Scientist: What surface of the target does this nanobody cover?

Colleague: A patch of helix, strand and loop on a pyridoxamine 5'-phosphate oxidase-like domain-containing protein from Lactobacillaceae. Structures and outcomes here are computed, not measured, with each swap judged by how the predicted interface scores.

Scientist: The target sequence is MSTKENYNNILNQATHIALATETLDGHTPSVRVVNFLYFEDTPNTIYIATARDTTKVREIETNNHVSFTTLPVDGADAVRVTGATATQVNEKKPELFVAMDKKYDSFSFFDEAARANMNAYALTFPAAEVFAKGLNTITFD

The starting nanobody is QLQLVESGGGLVQAGGSMRLSCAASRNIGGDIVGWHRQAPGKQRELVAKIFGDTPSSADSVKGRFTISRDNTKNTVYLQMNSLKVEDTAVYYCAALNRLRYQVYWGQGTQVTVSS

Predicted complex (target, then binder):
Amino acid sequence: MSTKENYNNILNQATHIALATETLDGHTPSVRVVNFLYFEDTPNTIYIATARDTTKVREIETNNHVSFTTLPVDGADAVRVTGATATQVNEKKPELFVAMDKKYDSFSFFDEAARANMNAYALTFPAAEVFAKGLNTITFD
Amino acid sequence: QLQLVESGGGLVQAGGSMRLSCAASRNIGGDIVGWHRQAPGKQRELVAKIFGDTPSSADSVKGRFTISRDNTKNTVYLQMNSLKVEDTAVYYCAALNRLRYQVYWGQGTQVTVSS
């Protein structure tokens, strides 16, 4: 399989990412597991949605350079991105939430009020590392 | 593994009351527990949830349905009052484990409200 095929397979199969942000003091990485969406027609982008009154949102709004790895579903295959840029895309929440409801049973526990209190972010990146029987890199222009 | 077993469903007249129970196979005090329902031909919808001791209900059932829990019995209840024909559905108990980010579903119990 090509690196692009492995990249798409991993992102389509993964249920979660570990998202790394910088603490507010600027010296320590902070990491947690979050839901994400991937669409093949925007291959250099993933989306997250998360409650705005959380530490991770304050960290993203202070330093929008983030990193992530997919959590493997089977085996150890993963996509890793260093240096993604997080951009708030709250205008996309209606379409993103339709997709979140399709992907995640847990998203059914967020009612209209909880969803209104979320920020959505597009994480865009110029390159990704693809771990599938070795390390390869995919770049986007 | 978590098993959830619903009970208490059945037939009830409009204006009546019914209490559903959801018995869990282990302690669920750290989980968010909810009742969802699915009427024929419709999508499943959340009607009530409880996290810790904080309950909430969907607008469509607010003031009529109350969720509560008894952690000593690992059981969550849905008290349904002033039932309407529109409340006819299969009712599912669900538990969201926040540490594992996983939802466990019960098998469902039918509630039928006759006019």

Numbering runs sequentially along each chain, not by an antibody scheme. Each mutant is built on and compared with the best design so far, the reference. What does Leu96Gly in the binder's CDR3 do?

Colleague: It is inferior by the score. Neither this mutant nor the start is placed reliably on the target, so contacts cannot say why.

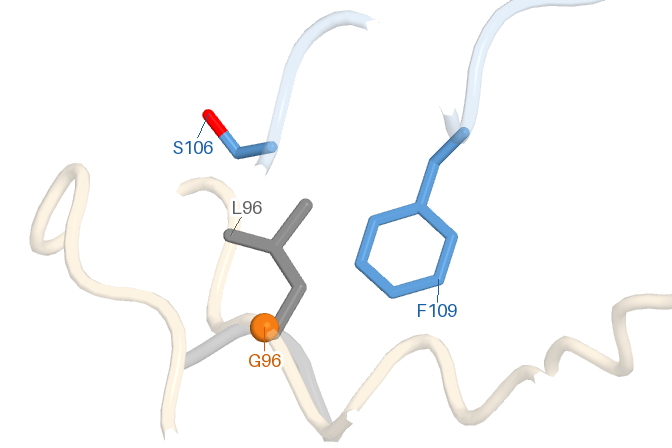
Leu96Gly is shown with the old side chain gray, the new residue orange, and target Ser106 and Phe109 blue. These views use one predicted model apiece and draw its polar contacts as dashes; the text follows the consensus of the predictions, so the two can differ.

Scientist: What about Gly29Asp in CDR1, Phe51Arg in CDR2, and Asn97Asp and Arg100Leu in CDR3?

Colleague: The score is about level, and the binding position stays uncertain. The start remains the reference.

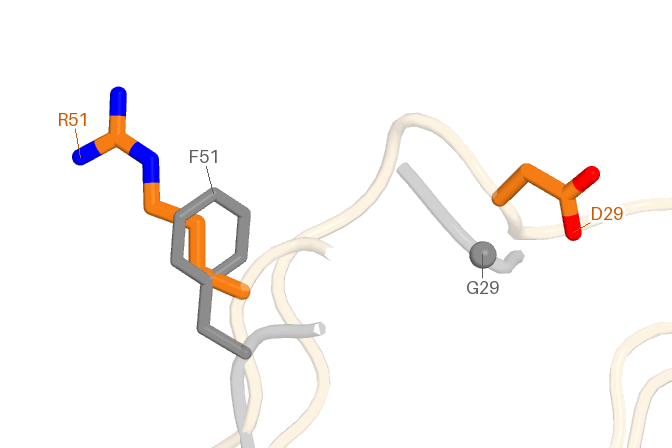
Gly29Asp and Phe51Arg appear with no target residue close enough to draw.

Scientist: And Arg100Leu with Tyr101Trp, both in CDR3?

Colleague: The pair is predicted to boost binding and becomes the reference. The nanobody now takes a defined position: Leu100 makes a backbone hydrogen bond with target His16, and Trp101 lies against target His16 and Phe110. The larger indole plausibly suits those rings, though neither swap is tested alone.

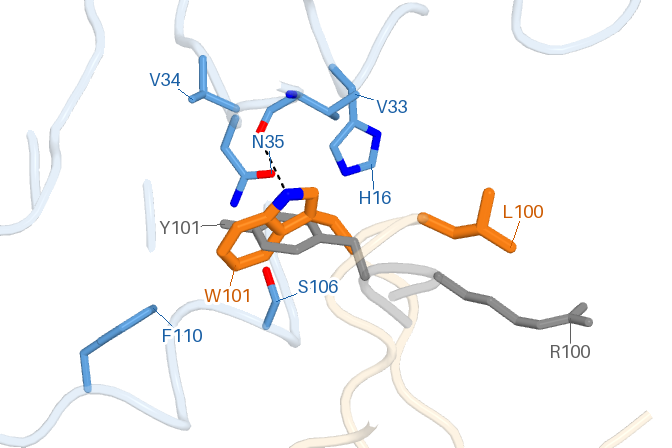
Tyr101Trp and Arg100Leu are shown with target residues including His16, Val33, Ser106 and Phe110.

Scientist: How does Val103Ala, further along CDR3, fare?

Colleague: It is far superior by the score and is kept. Valine contacts target Asp105, Ser106 and Phe109, whereas alanine meets only Ser106. Its neighbours gain, however: Leu100 reaches target Val33, Trp101 forms a backbone hydrogen bond with target Ser106 while leaving His16, and framework Trp105 rests on target Asp105. A smaller side chain probably lets the loop settle against the helix.

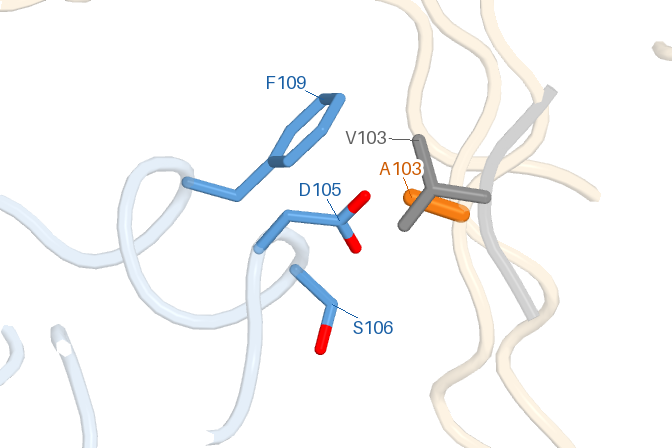
Val103Ala is shown beside target Asp105, Ser106 and Phe109.

Scientist: What of Gln102Arg, next door?

Colleague: Predicted binding hardly moves, so glutamine stays. It only grazes target His16, and arginine finds no lasting partner, so little seems to be lost.

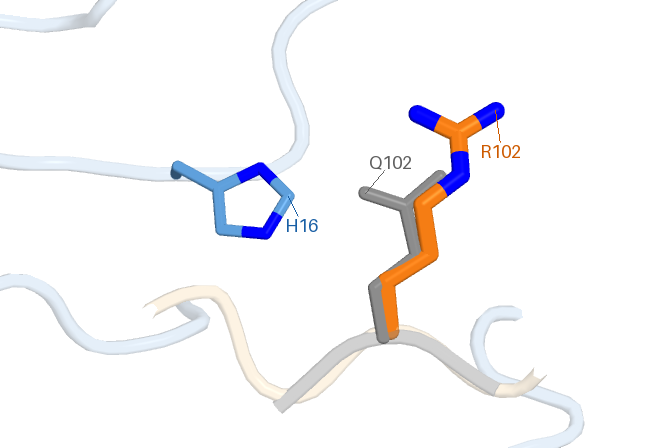
Gln102Arg is shown near target His16.

Scientist: And Leu99Val with Ala103Val in CDR3?

Colleague: They are predicted to diminish binding and are dropped. Position 99 loses a faint touch on target Val33. Val103 regains its helix contacts, but Leu100 leaves target Val33 and Trp101 loses its hydrogen bond to target Ser106. That fits valine propping the loop away, although Leu99Val may contribute.

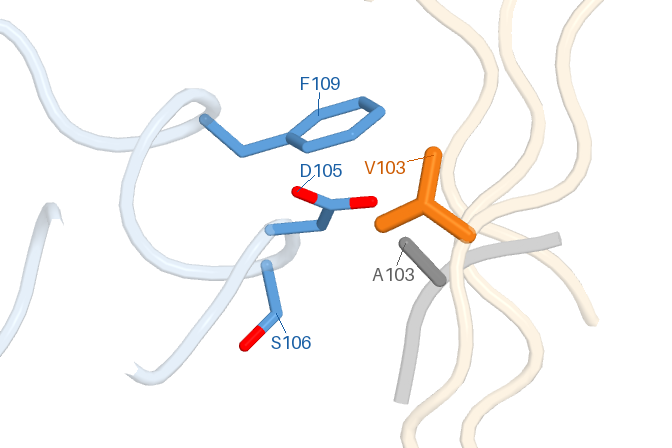
Ala103Val appears with target Asp105, Ser106 and Phe109.

Scientist: What happens with Asp31Tyr and Ile32Val in CDR1, plus Gln102Ile?

Colleague: This mutant is superior by the score, and all three swaps carry forward. Position 31 has no stable contact either way, and position 32 keeps its hold on target Phe109. Ile102 packs against target His16, which glutamine only brushes, and Trp101 adds target Phe107 and Met118. Better nonpolar packing around CDR3 is a reasonable explanation, but the credit belongs to the set.

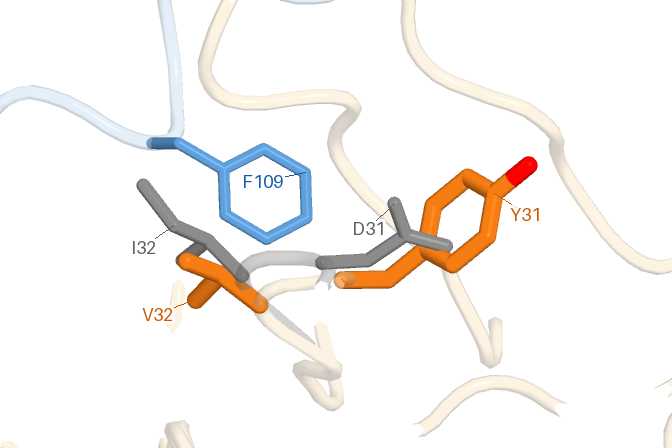
Ile32Val and Asp31Tyr are shown with target Phe109.

Scientist: How about Leu96Trp and Ala103Ser in CDR3?

Colleague: They are predicted to diminish binding sharply. In the reference, Leu96 sits on target Phe109 and Ala103 on target Ser106; the mutant has no dependable placement. Tryptophan may be too bulky or serine too polar, and the two cannot be separated.

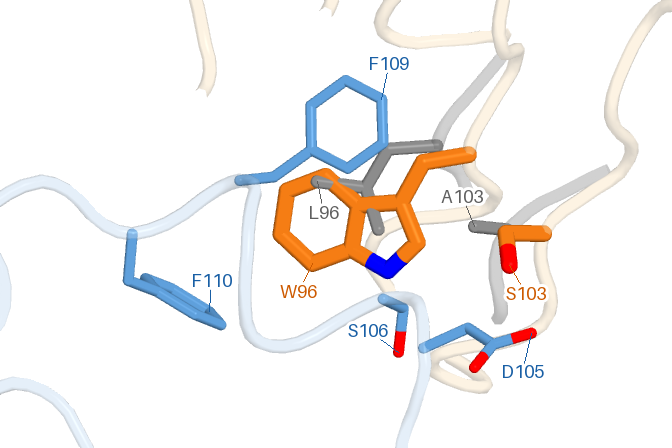
Leu96Trp and Ala103Ser appear with target Asp105, Ser106, Phe109 and Phe110.

Scientist: And Gly29Asp and Val32Ile in CDR1, with Leu99Pro and Ala103Val in CDR3?

Colleague: That combination is far inferior by the score. Contacts at 29, 32 and 99 stay as they are. Val103 again spreads onto target Asp105 and Phe109, while Trp101 loses its hydrogen bond to target Ser106 and its packing with Phe107 and Met118. Valine is a suspect given its earlier behaviour, though proline could also distort the loop.

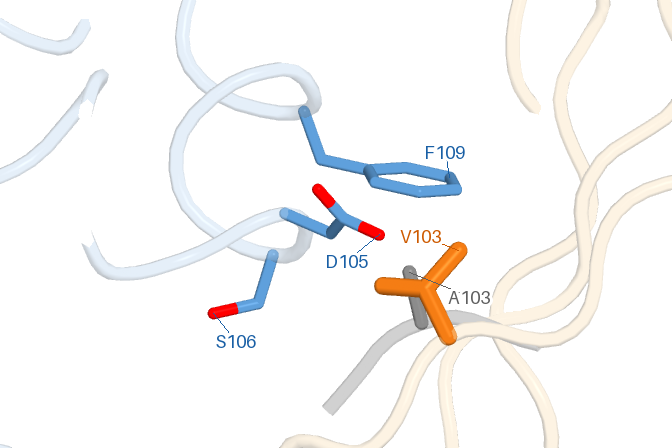
Ala103Val is drawn alongside target Asp105, Ser106 and Phe109.

Scientist: What does Ala94Gln, at the base of CDR3, do?

Colleague: It is predicted to diminish binding greatly, so alanine stays. Ala94 lies against target Phe109, and with glutamine the nanobody has no settled position. There is probably no room for a longer, polar side chain beside that ring.

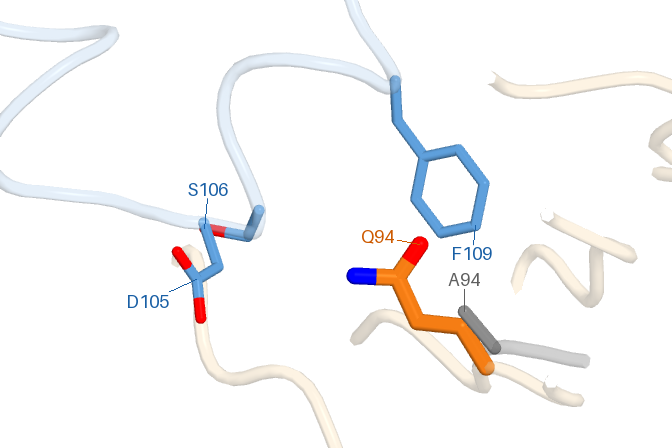
Ala94Gln is shown with target Asp105, Ser106 and Phe109.

Scientist: And Phe51Asp in CDR2?

Colleague: It scores about the same and is not adopted. Neither residue holds a target contact, which may be why trading a ring for a charge matters so little.

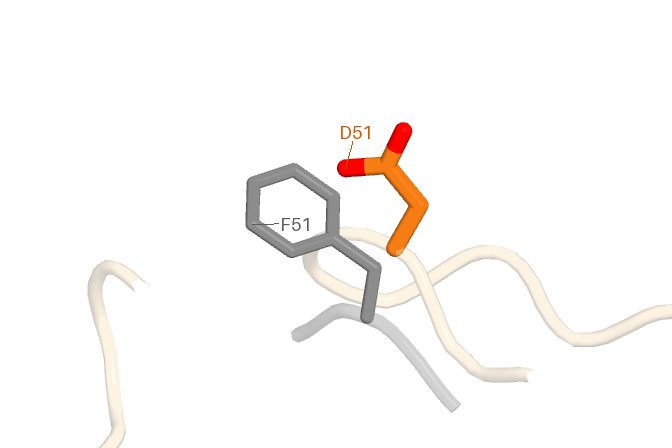
Phe51Asp appears with no target residue near enough to draw.

Scientist: What about Val33Met in the binder's CDR1, Phe51Asp and Asp53Gly in CDR2, and Asn97Glu in CDR3?

Colleague: Together they are predicted to boost binding, giving a new reference. Met33 skims target Phe109 just as valine does, and the other positions make no persistent contact before or after. The contacts leave this gain unexplained.

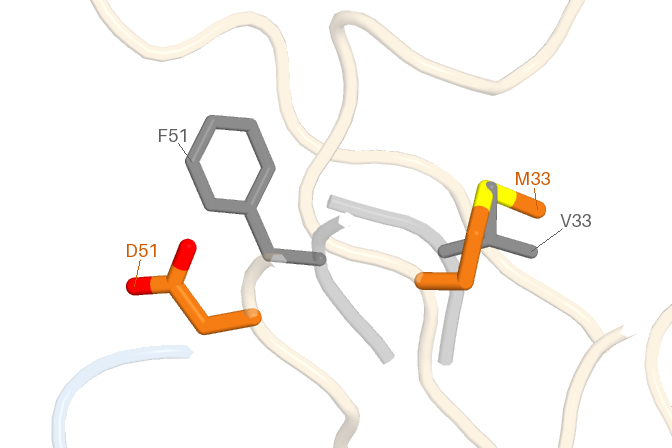
The binder's Val33Met and Phe51Asp are shown with no target residue in drawing range.

Scientist: How does Arg98Met in CDR3 compare?

Colleague: It is roughly even by the score, and arginine remains. Neither side chain engages the target steadily, so the charge appears unimportant.

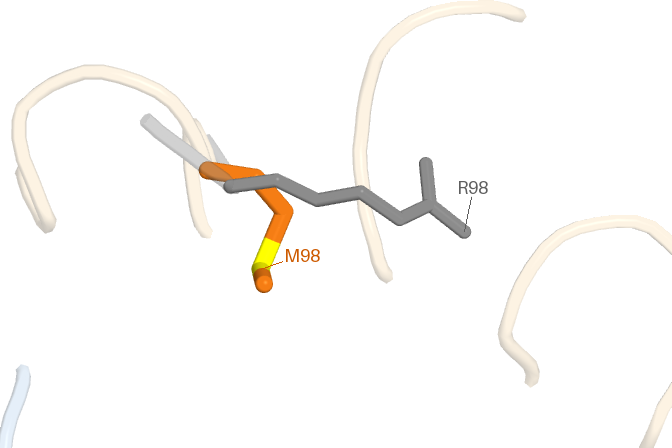
Arg98Met is shown with no target residue close enough to include.

Scientist: And the reversals Val32Ile and Gly53Asp?

Colleague: Predicted binding is essentially unchanged, and the reference stands. Either branched side chain at 32 rests on target Phe109, and position 53 still lacks a steady partner. Both positions seem to tolerate these alternatives.

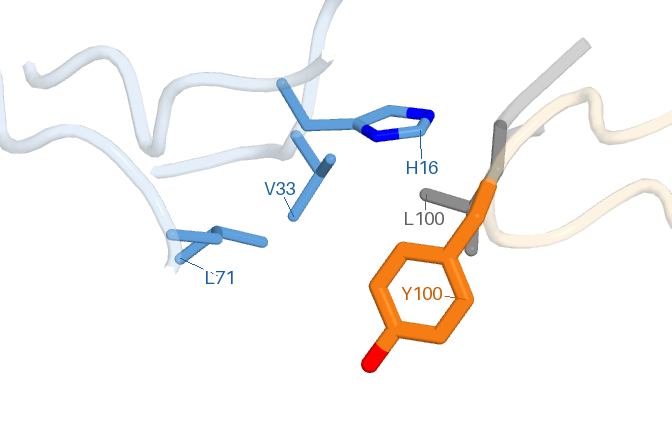
Ala94Met is omitted here.

Scientist: Going back to the mutant that comes between Arg98Met and those reversals, what do Ala94Met, Ala95Tyr and Leu100Tyr in CDR3 do?

Colleague: They are far inferior by the score. In the reference, Ala94 packs against target Phe109, Ala95 brushes it, and Leu100 engages target His16 and Val33. With three larger residues, no reliable placement remains. Crowding is plausible and echoes Ala94Gln, but no single swap can be blamed.

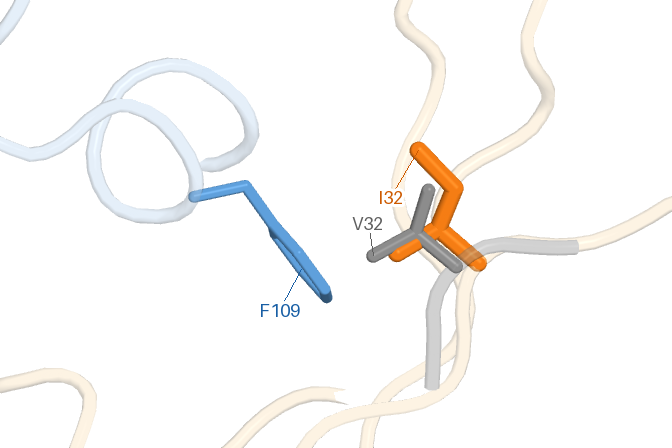
Val32Ile is shown beside target Phe109.

Scientist: What about Leu96Ile in CDR3?

Colleague: It is predicted to diminish binding substantially. Leucine contacts target Phe109 and Phe110; isoleucine keeps Phe109 but trades Phe110 for Ser106, and Trp101 loses target Met118. Since the two are isomers, shape is the likely cause, with branching next to the backbone fitting less well against those rings.

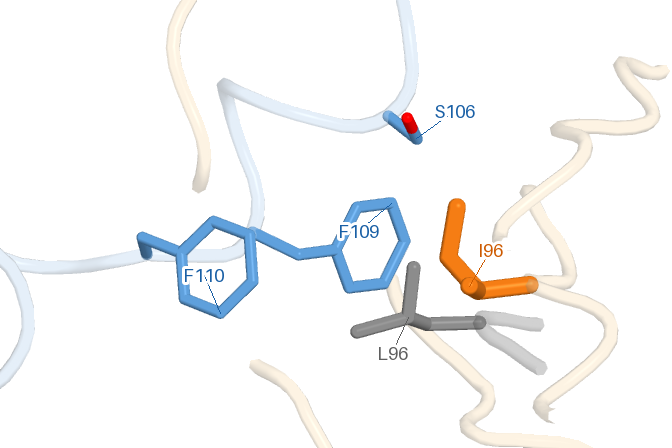
Leu96Ile appears with target Ser106, Phe109 and Phe110.

Scientist: Which design is best overall?

Colleague: The reference carrying Asp31Tyr, Ile32Val, Val33Met, Phe51Asp, Asp53Gly, Asn97Glu, Arg100Leu, Tyr101Trp, Gln102Ile and Val103Ala. It is far superior to the start by the score, and its interface is predicted with confidence.

Its sequence is QLQLVESGGGLVQAGGSMRLSCAASRNIGGYVMGWHRQAPGKQRELVAKIDGGTPSSADSVKGRFTISRDNTKNTVYLQMNSLKVEDTAVYYCAALERLLWIAYWGQGTQVTVSS

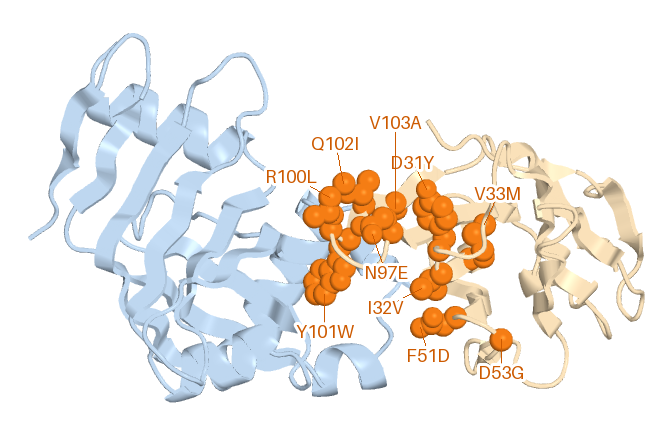
The whole complex has the target pale blue and the binder pale orange, with side chains that differ from the start as orange spheres.

Scientist: So what does this target want from a binder?

Colleague: The predictions favor a snug, largely nonpolar pocket around target Phe109, built from the binder's Val32, His36, Leu46, Ala94 and Leu96. Hydrogen bonds border it, from binder His36 to target Ser108, Lys49 to the backbone of target Phe109, and Trp105 to target Asp105.

In CDR3, they favor a large aromatic, Trp101, against target Phe107, Phe110 and Met118, with a backbone hydrogen bond to Ser106. Aliphatic Leu100 and Ile102 flank it, covering target Val33 and His16. Binder positions 94 and 103 do best with alanine among the residues tried, and 96 with leucine, while 51 and 98 look tolerant. The predictions argue against extra bulk at 94 or 103, and against replacing Leu96, even with isoleucine.